# Redesigning a Nanobody Against an AlpA Family Phage Regulatory Protein, Round by Round

The target here is an AlpA family phage regulatory protein from Burkholderiales, possibly a single domain of a longer protein. The binder is a nanobody, a single antibody domain that usually grips its target with three loops: CDR1, CDR2 and CDR3. Every structure and every binding outcome below was computed, not measured, so nobody yet knows whether any of these designs truly binds.

Target: MPANGVFIRRYLRPKVAAKKLGIADSTLWLKIKTDPDFPQPIKIGPNTTVLIEDEIDHYVSTRSREAR

Starting design: DVQLVESGGGLVQPGGSLRLSCAASGRTSDDSPMGWFRQAPGKAREFVVAIIGFVKAEDAVSLEGRFTISRDNAKNTVYLQINSLRPEDTAVYYCASSQDEEYITMSSPSDADYWGQGTLVTVSS

Residues are counted straight along each chain as shown, not by an antibody numbering scheme. The starting nanobody had no pose the modelling could place with confidence, so there was no reliable map of which residues touched what. In each round, one or two swaps were made in the parent sequence, meaning the best design so far. A swap was carried forward only if the new design was predicted to bind better than that parent.

## 1. Round 1: G53S + Y103L

G53 sits in CDR2 and Y103 in CDR3. With the starting pose unsettled, neither had a contact that could be trusted. The first swap added a small hydroxyl group where there had been no side chain; the second traded an aromatic ring for a smaller, purely greasy leucine.

Binding after G53S + Y103L was predicted to be worse than that of the parent sequence, which stayed as it was. The new pose was just as uncertain, so no contact explains the drop, and the two swaps cannot be told apart.

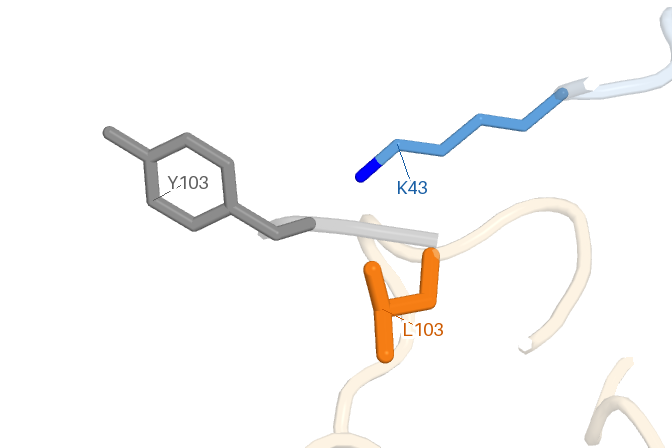
Close-up of Y103L with target residue K43, the old binder laid onto the new pose; the old side chain is gray, the new one orange and the target blue. Dashes in these pictures mark polar contacts in a single prediction; the description keeps to bonds found in a majority of the models.

## 2. Round 2: E58R

E58, near the end of CDR2, also had no dependable contact at this stage. Swapping it for arginine reversed the charge, from negative to positive.

Given E58R, predicted binding to the target stayed about level, and the parent sequence was kept. The pose remained unsettled, so this says little about what position 58 does once the nanobody is docked.

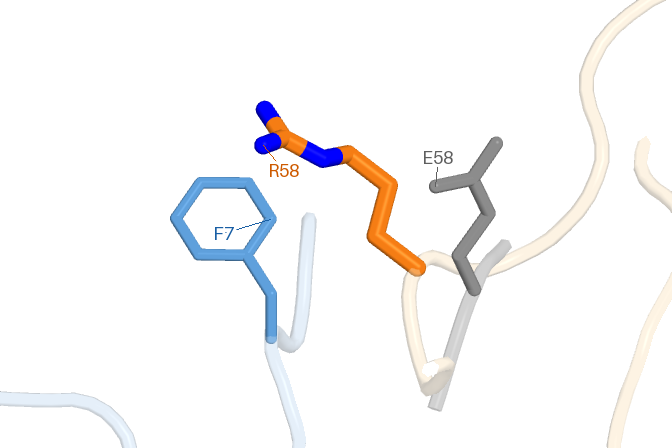
Close-up of E58R beside target residue F7.

## 3. Round 3: D31Q + I104F

D31 lies in CDR1 and I104 in CDR3, and the contacts of both were still unknown. One swap removed a negative charge but kept a polar side chain. The other replaced a branched greasy residue with a flat aromatic one.

With the binder modified through D31Q + I104F, its predicted affinity for the target rose, and both swaps were carried forward. The model now showed a defined interface. Q31 rested against the target's I44, G45 and T48 and formed a hydrogen bond with T48. F104 paired backbone to backbone with Y11, while its side chain lay against Y11, R13, I44 and V50. A large aromatic ring probably suits that mostly greasy surface, though the round does not show how much each swap contributed.

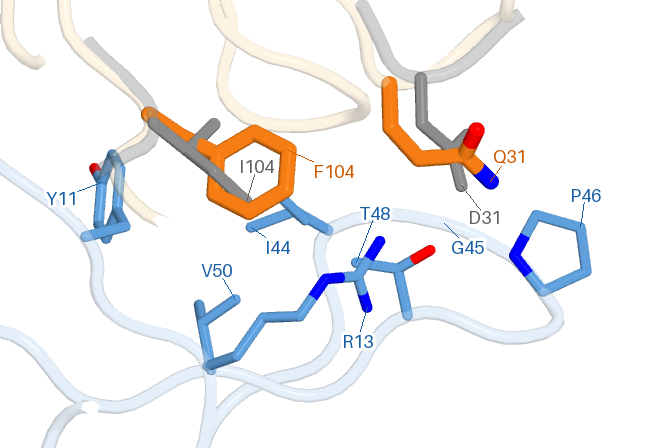
Close-up of D31Q and I104F with target residues Y11, R13, I44, G45, P46, T48 and V50.

## 4. Round 4: E102I

E102 is the CDR3 neighbor of F104. In the parent sequence it paired backbone to backbone with the target's R13, and its side chain lay against V16. Isoleucine kept some bulk but gave up the negative charge.

If the binder took on E102I, its engagement with the target was predicted to be badly impaired, so E102 stayed. The confident pose vanished along with both contacts. One likely reason is that an acidic side chain suits this arginine-bearing part of the target better than a greasy one.

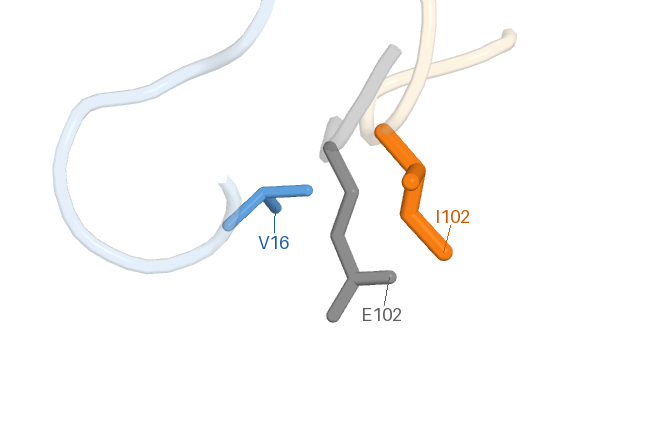
Close-up of E102I beside target residue V16.

## 5. Round 5: D59L + S107R

D59, at the end of CDR2, had no lasting contact with the target. S107, further along CDR3, rested against the target's I8. The swaps put a greasy leucine at 59 and a long, positively charged arginine at 107.

The complex formed by the target and the binder bearing D59L + S107R was predicted to be looser than with the parent sequence, which was retained. Neither new residue had a contact that could be trusted. Arginine at 107 would sit near a target stretch that already carries R9 and R10, so charge repulsion may have played a part, but the leucine cannot be ruled out.

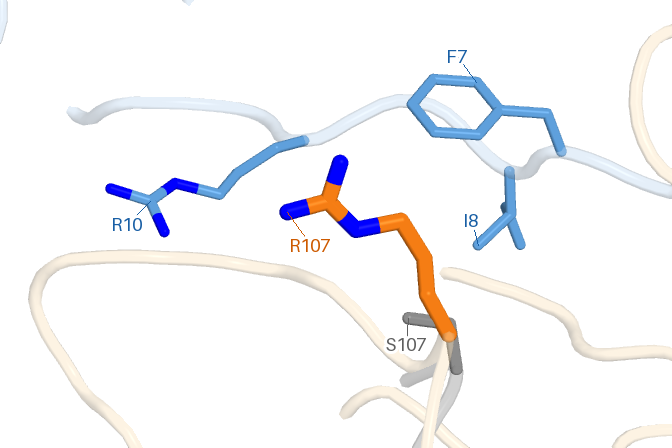
Close-up of S107R with target residues F7, I8 and R10.

## 6. Round 6: Y103V

Y103 returned for a second look, this time with a pose to judge it by. Its ring lay against the target's R10, L12 and V16. Valine is much smaller and has neither ring nor hydroxyl.

For Y103V, the predicted binding verdict was strongly favorable, and valine was carried forward. Yet the contacts became fewer: V103 touched only L12, and V55 in CDR2 lost its hold on Y11. The contact list therefore does not explain the gain. A compact greasy residue may simply fit better beside L12 than a bulky one.

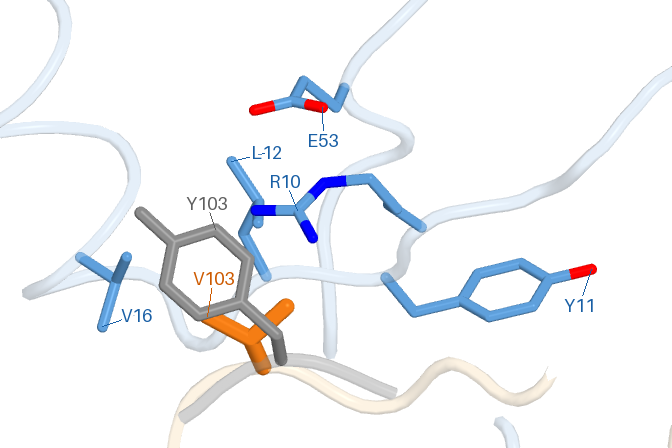
Close-up of Y103V with target residues R10, Y11, L12, V16 and E53.

## 7. Round 7: E101Y

E101 sits in CDR3 just ahead of E102. Its backbone formed a hydrogen bond with the target's R13. Tyrosine brought a large ring in place of the negative charge.

Binding after E101Y was predicted to be worse than that of the parent sequence, and E101 stayed. The hydrogen bond was gone, and Y101 only grazed R13. A likely factor is that tyrosine has no negative charge to offer an arginine.

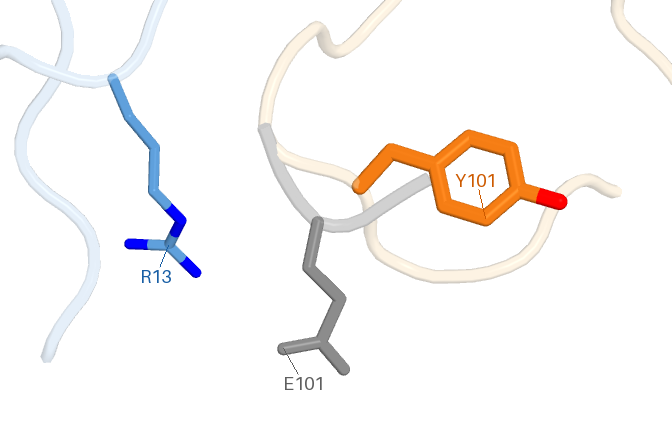
Close-up of E101Y beside target residue R13.

## 8. Round 8: V55E + F104I

V55, in CDR2, made light contact with the target's Y11 and I44. F104 kept its backbone pairing with Y11 and now covered Y11, R13, I44, T48 and V50. The swaps placed a negative charge at 55 and restored the starting design's isoleucine at 104.

Given V55E + F104I, predicted binding to the target dropped sharply, and the parent sequence stood. The pose could no longer be trusted at either position. Losing the aromatic ring and putting a charge against greasy neighbors could both have hurt; this round cannot separate them.

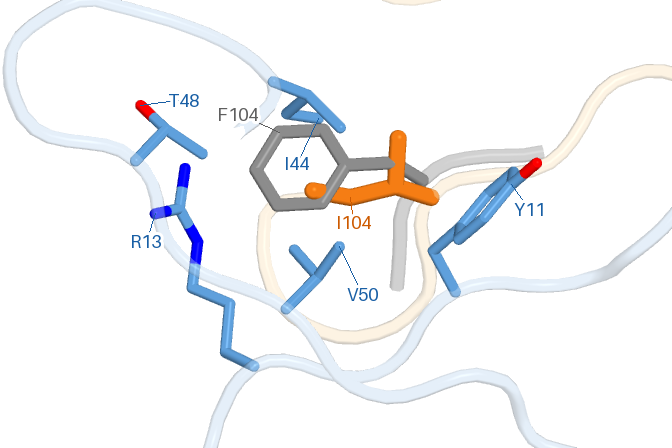
Close-up of F104I with target residues Y11, R13, I44, T48 and V50.

## 9. Round 9: Q31I + F54H

Q31 lay against the target's I44 and T48. F54, in CDR2, paired backbone to backbone with I44, and its ring covered I44, G45 and P46. Isoleucine made position 31 greasy, while histidine gave 54 a smaller, more polar ring.

With the binder modified through Q31I + F54H, its predicted affinity for the target held steady, so neither swap was adopted. I31 touched the same two residues as before. H54 kept the backbone pairing and its contact with I44 but let go of G45 and P46. The surviving core of contacts probably accounts for the even result.

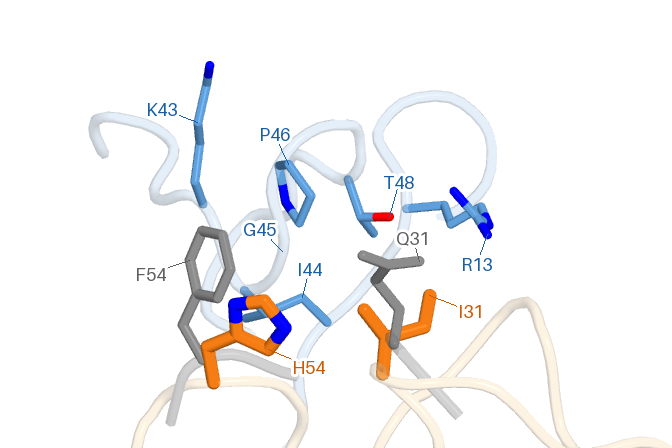
Close-up of Q31I and F54H with target residues R13, K43, I44, G45, P46 and T48.

## 10. Round 10: T105K

T105, in CDR3, used its side chain to form a hydrogen bond with the backbone of the target's R9, and it also rested against R10. Lysine is longer and positively charged.

If the binder took on T105K, its engagement with the target was predicted to be severely impaired, and threonine stayed. K105 still touched R10, but the hydrogen bond to R9 was missing, and two positive charges now sat close together. Their repulsion is the likeliest reason for the loss.

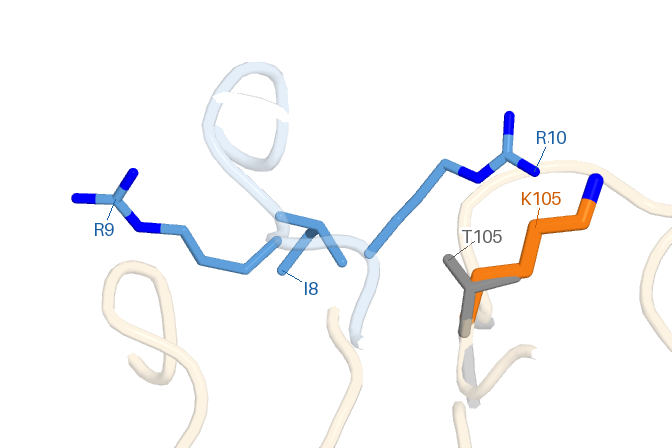
Close-up of T105K with target residues I8, R9 and R10.

## 11. Round 11: I52E + S107E

I52, in CDR2, lay against the target's Y11, and S107 against I8. Both swaps introduced glutamate, adding two negative charges.

The complex formed by the target and the binder bearing I52E + S107E was predicted to be far looser than with the parent sequence, which remained in place. No reliable contact survived at either site. Glutamate is a poor replacement for a greasy side chain resting on an aromatic ring, which may be part of the story at 52, but the two changes were never separated.

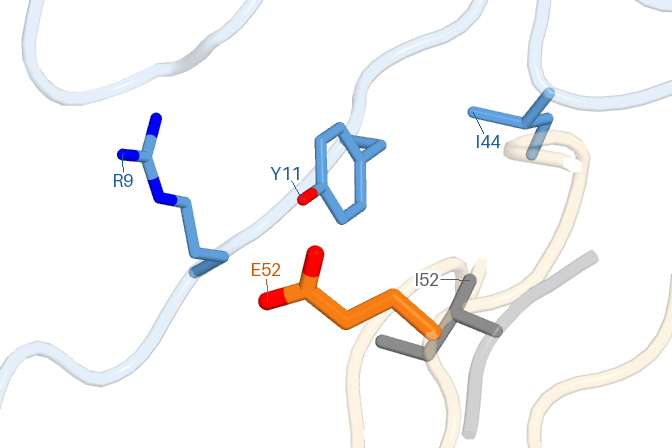
Close-up of I52E with target residues R9, Y11 and I44, the variant laid onto the earlier design's pose.

## 12. Round 12: E102Q + F104Q

This round revisited two CDR3 positions together. E102 paired with R13 through the backbone and touched V16. F104 paired with Y11 in the same way and spread over Y11, R13, I44, T48 and V50. Glutamine is close to glutamate in size but uncharged; in place of phenylalanine, it is polar and lacks a ring.

For E102Q + F104Q, the predicted binding verdict was strongly unfavorable, and neither swap was kept. Both sets of contacts disappeared from any trustworthy pose. A polar chain at 104 probably suits the greasy surface poorly, though the lost charge at 102 may matter as much.

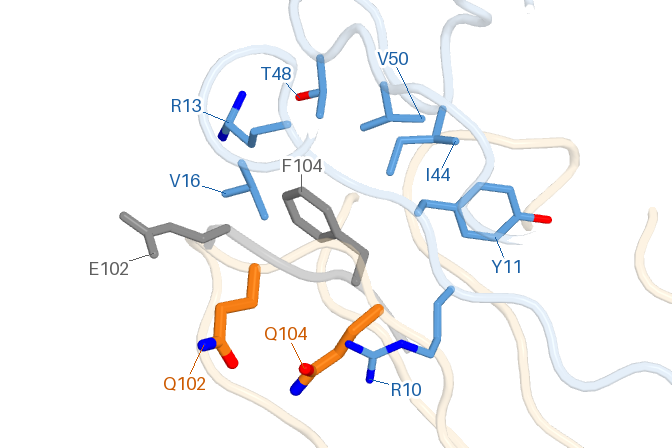
Close-up of E102Q and F104Q with target residues R10, Y11, R13, V16, I44, T48 and V50, the variant laid onto the earlier design's pose.

## 13. Round 13: Q31K + S107F

Q31 again started from its contacts with I44 and T48, and S107 from its contact with I8. Lysine added a positive charge in CDR1, and phenylalanine added a large ring in CDR3.

Binding after Q31K + S107F was predicted to be worse than that of the parent sequence, so both originals stayed. K31 held on to T48 but lost I44 and came close to the target's R13, a pairing of like charges that may explain some of the drop. F107 still touched I8, and V103 gained a contact with R10, but neither made up the difference.

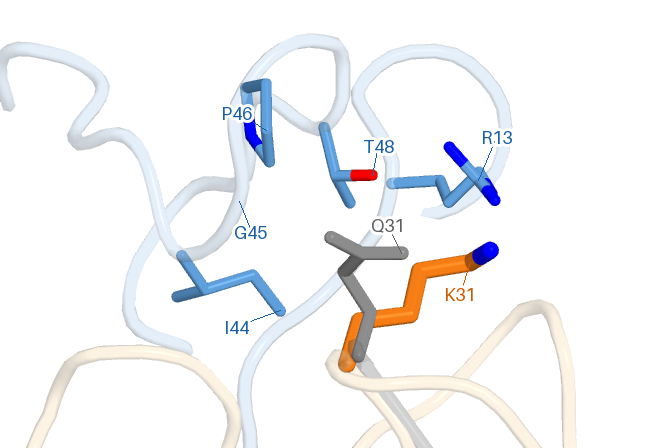
Close-up of Q31K with target residues R13, I44, G45, P46 and T48.

## 14. Round 14: V103P + T105S

V103 touched L12, while T105 held the backbone of R9 with its side-chain hydrogen bond and rested on R10. Proline stiffens the chain wherever it appears. Serine keeps threonine's hydroxyl but drops its methyl group.

Given V103P + T105S, predicted binding to the target fell steeply, and the parent sequence was unchanged. Neither position kept a dependable contact. Proline's rigidity may have disturbed the loop, since serine is the milder change, but only separate tests could confirm that.

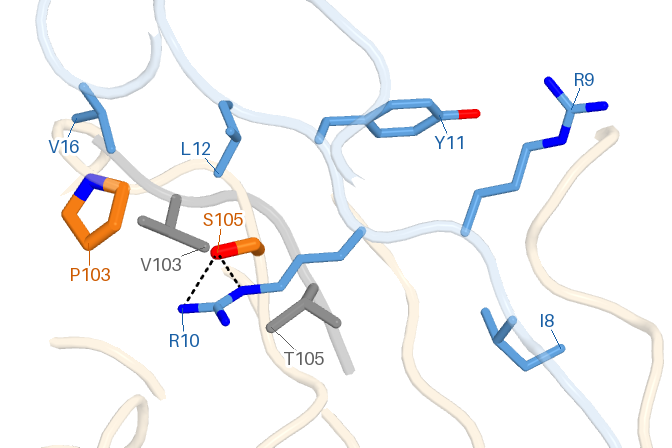
Close-up of V103P and T105S with target residues I8, R9, R10, Y11, L12 and V16.

## 15. Round 15: F104P

Here position 104 was changed on its own. F104 still had its backbone pairing with Y11 and its broad contact with Y11, R13, I44, T48 and V50. Proline is smaller, rigid and not aromatic.

With the binder modified through F104P, its predicted affinity for the target fell heavily, and phenylalanine stayed. The confident pose was lost, and this time no second swap could share the blame. The missing aromatic surface and the stiffer backbone are both plausible causes.

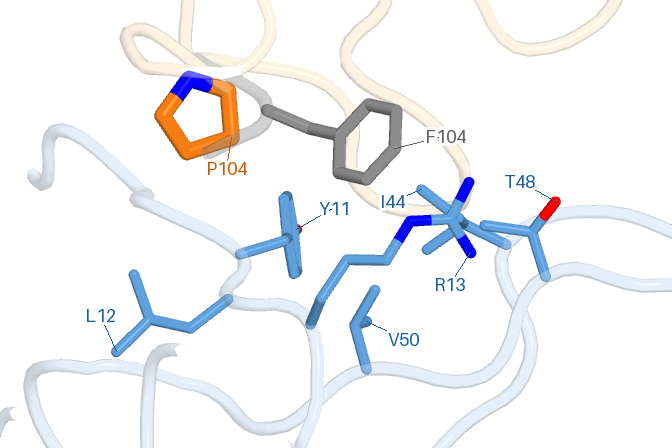
Close-up of F104P with target residues Y11, L12, R13, I44, T48 and V50, the variant laid onto the earlier design's pose.

## 16. Round 16: A57Q

A57, in CDR2, had no lasting contact with the target. Glutamine is longer, and its polar end can form hydrogen bonds.

If the binder took on A57Q, its engagement with the target was predicted to be enhanced, and the swap was carried forward. Q57 rested against I8 and R9, and its side chain formed a hydrogen bond with the backbone of R9. Elsewhere, V55 touched Y11 and V103 touched R10. The likely reason is that a longer polar side chain put an idle position to work without adding charge.

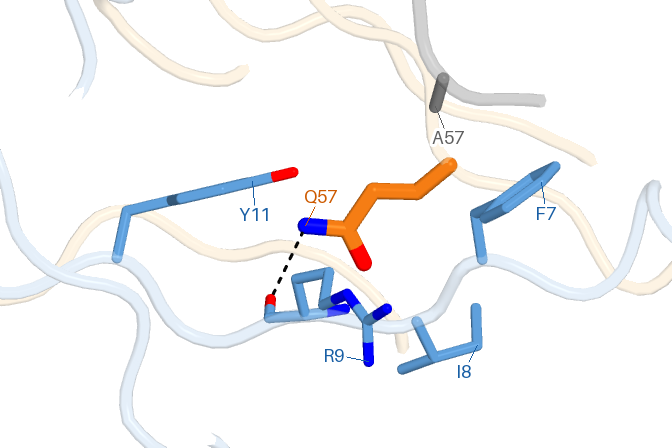
Close-up of A57Q with target residues F7, I8, R9 and Y11.

## 17. Round 17: E58R

The swap from round 2 came back in a very different parent sequence. E58 now paired backbone to backbone with the target's F7. Arginine once more reversed the charge.

The complex formed by the target and the binder bearing E58R was predicted to be looser than with the parent sequence, so E58 stayed. R58 merely brushed V6 and F7, and the framework residue F47 lost its contact with I8. An extra positive charge near the target's R9 and R10 may be unwelcome.

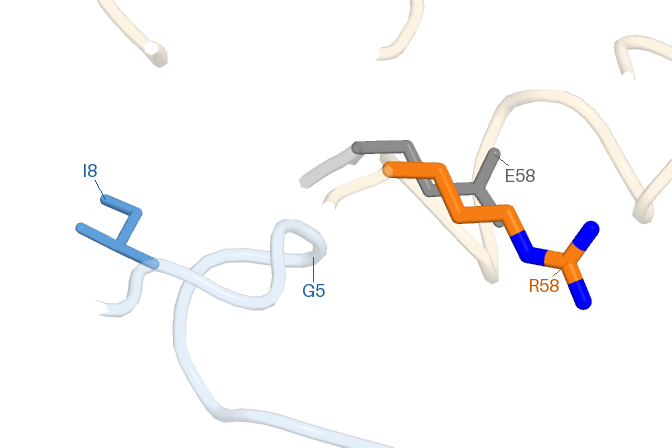
Close-up of E58R with target residues G5 and I8.

## 18. Round 18: F54Y + A112V

F54 still paired with I44 through the backbone and covered I44, G45 and P46. A112, late in CDR3, had no lasting contact. Tyrosine kept the ring and added a hydroxyl, while valine was a slightly larger greasy residue.

For F54Y + A112V, the predicted binding verdict was neutral, and neither swap was adopted. Y54 reproduced every contact of F54, and V112 remained clear of the target. Keeping the aromatic ring probably kept the interface as it was.

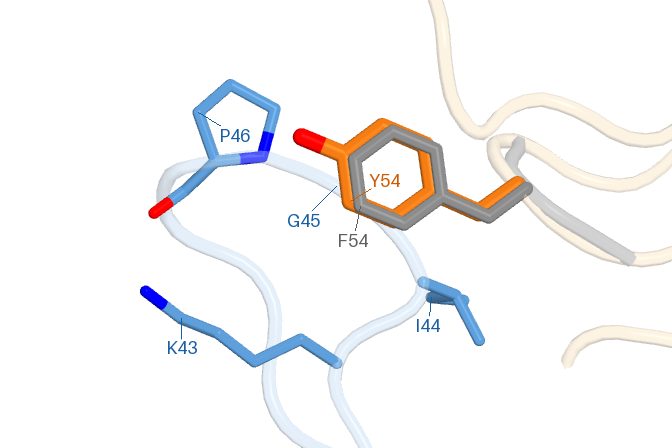
Close-up of F54Y with target residues K43, I44, G45 and P46.

## The final design

The best design overall was the parent sequence left by round 16. It carries D31Q, I104F, Y103V and A57Q, and its predicted binding is far better than that of the starting nanobody.

Final design: DVQLVESGGGLVQPGGSLRLSCAASGRTSDQSPMGWFRQAPGKAREFVVAIIGFVKQEDAVSLEGRFTISRDNAKNTVYLQINSLRPEDTAVYYCASSQDEEVFTMSSPSDADYWGQGTLVTVSS

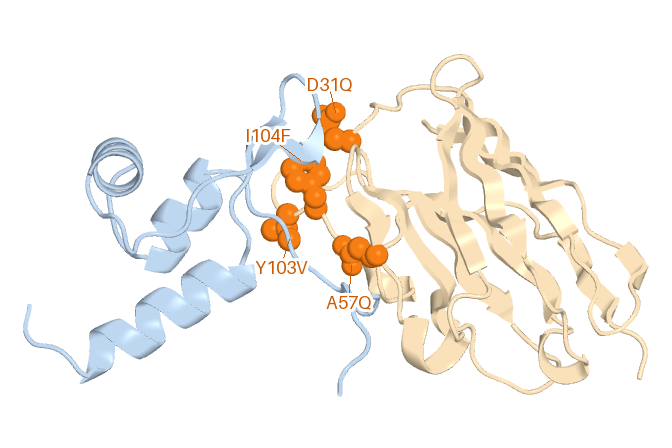
The whole final complex, target in pale blue and binder in pale orange, with the side chains that differ from the start as orange spheres.

## What this target wants from a binder

The modelled interface relies mostly on CDR3, with CDR2 beside it and Q31 of CDR1 at the edge. The predictions favor a large aromatic residue at 104, over the target's Y11, I44 and V50. Proline failed there on its own; isoleucine and glutamine failed only alongside other swaps.

Next to it, the predictions favor acidic residues at 101 and 102, facing the target's R13. In the final model, E101 also forms a salt bridge with that arginine. Position 103 favors compact valine over tyrosine, while threonine at 105 is clearly preferred to lysine.

In CDR2, glutamine at 57 earned its place alone by reaching R9. E58 is worth keeping in the docked design, although the same swap made no difference at the start. Position 54 seems to want a ring, and phenylalanine, tyrosine and histidine all appeared acceptable. Greasy residues at 52 and 55 look sensible, but their replacements were tested only in pairs.

Position 31 seems to accept glutamine or isoleucine. Position 107 is best left as serine for now: arginine, glutamate and phenylalanine all appeared in weaker designs, but never alone.

The main thing to avoid is added positive charge near the target's R9, R10 and R13. Lysine at 105 and arginine at 58 are the clearest cases, with lysine at 31 and arginine at 107 pointing the same way less certainly. Proline in the middle of CDR3 is the other risk. Finally, contact counts deserve caution: the valine at 103 touched less than the tyrosine it replaced, yet was predicted to bind far better.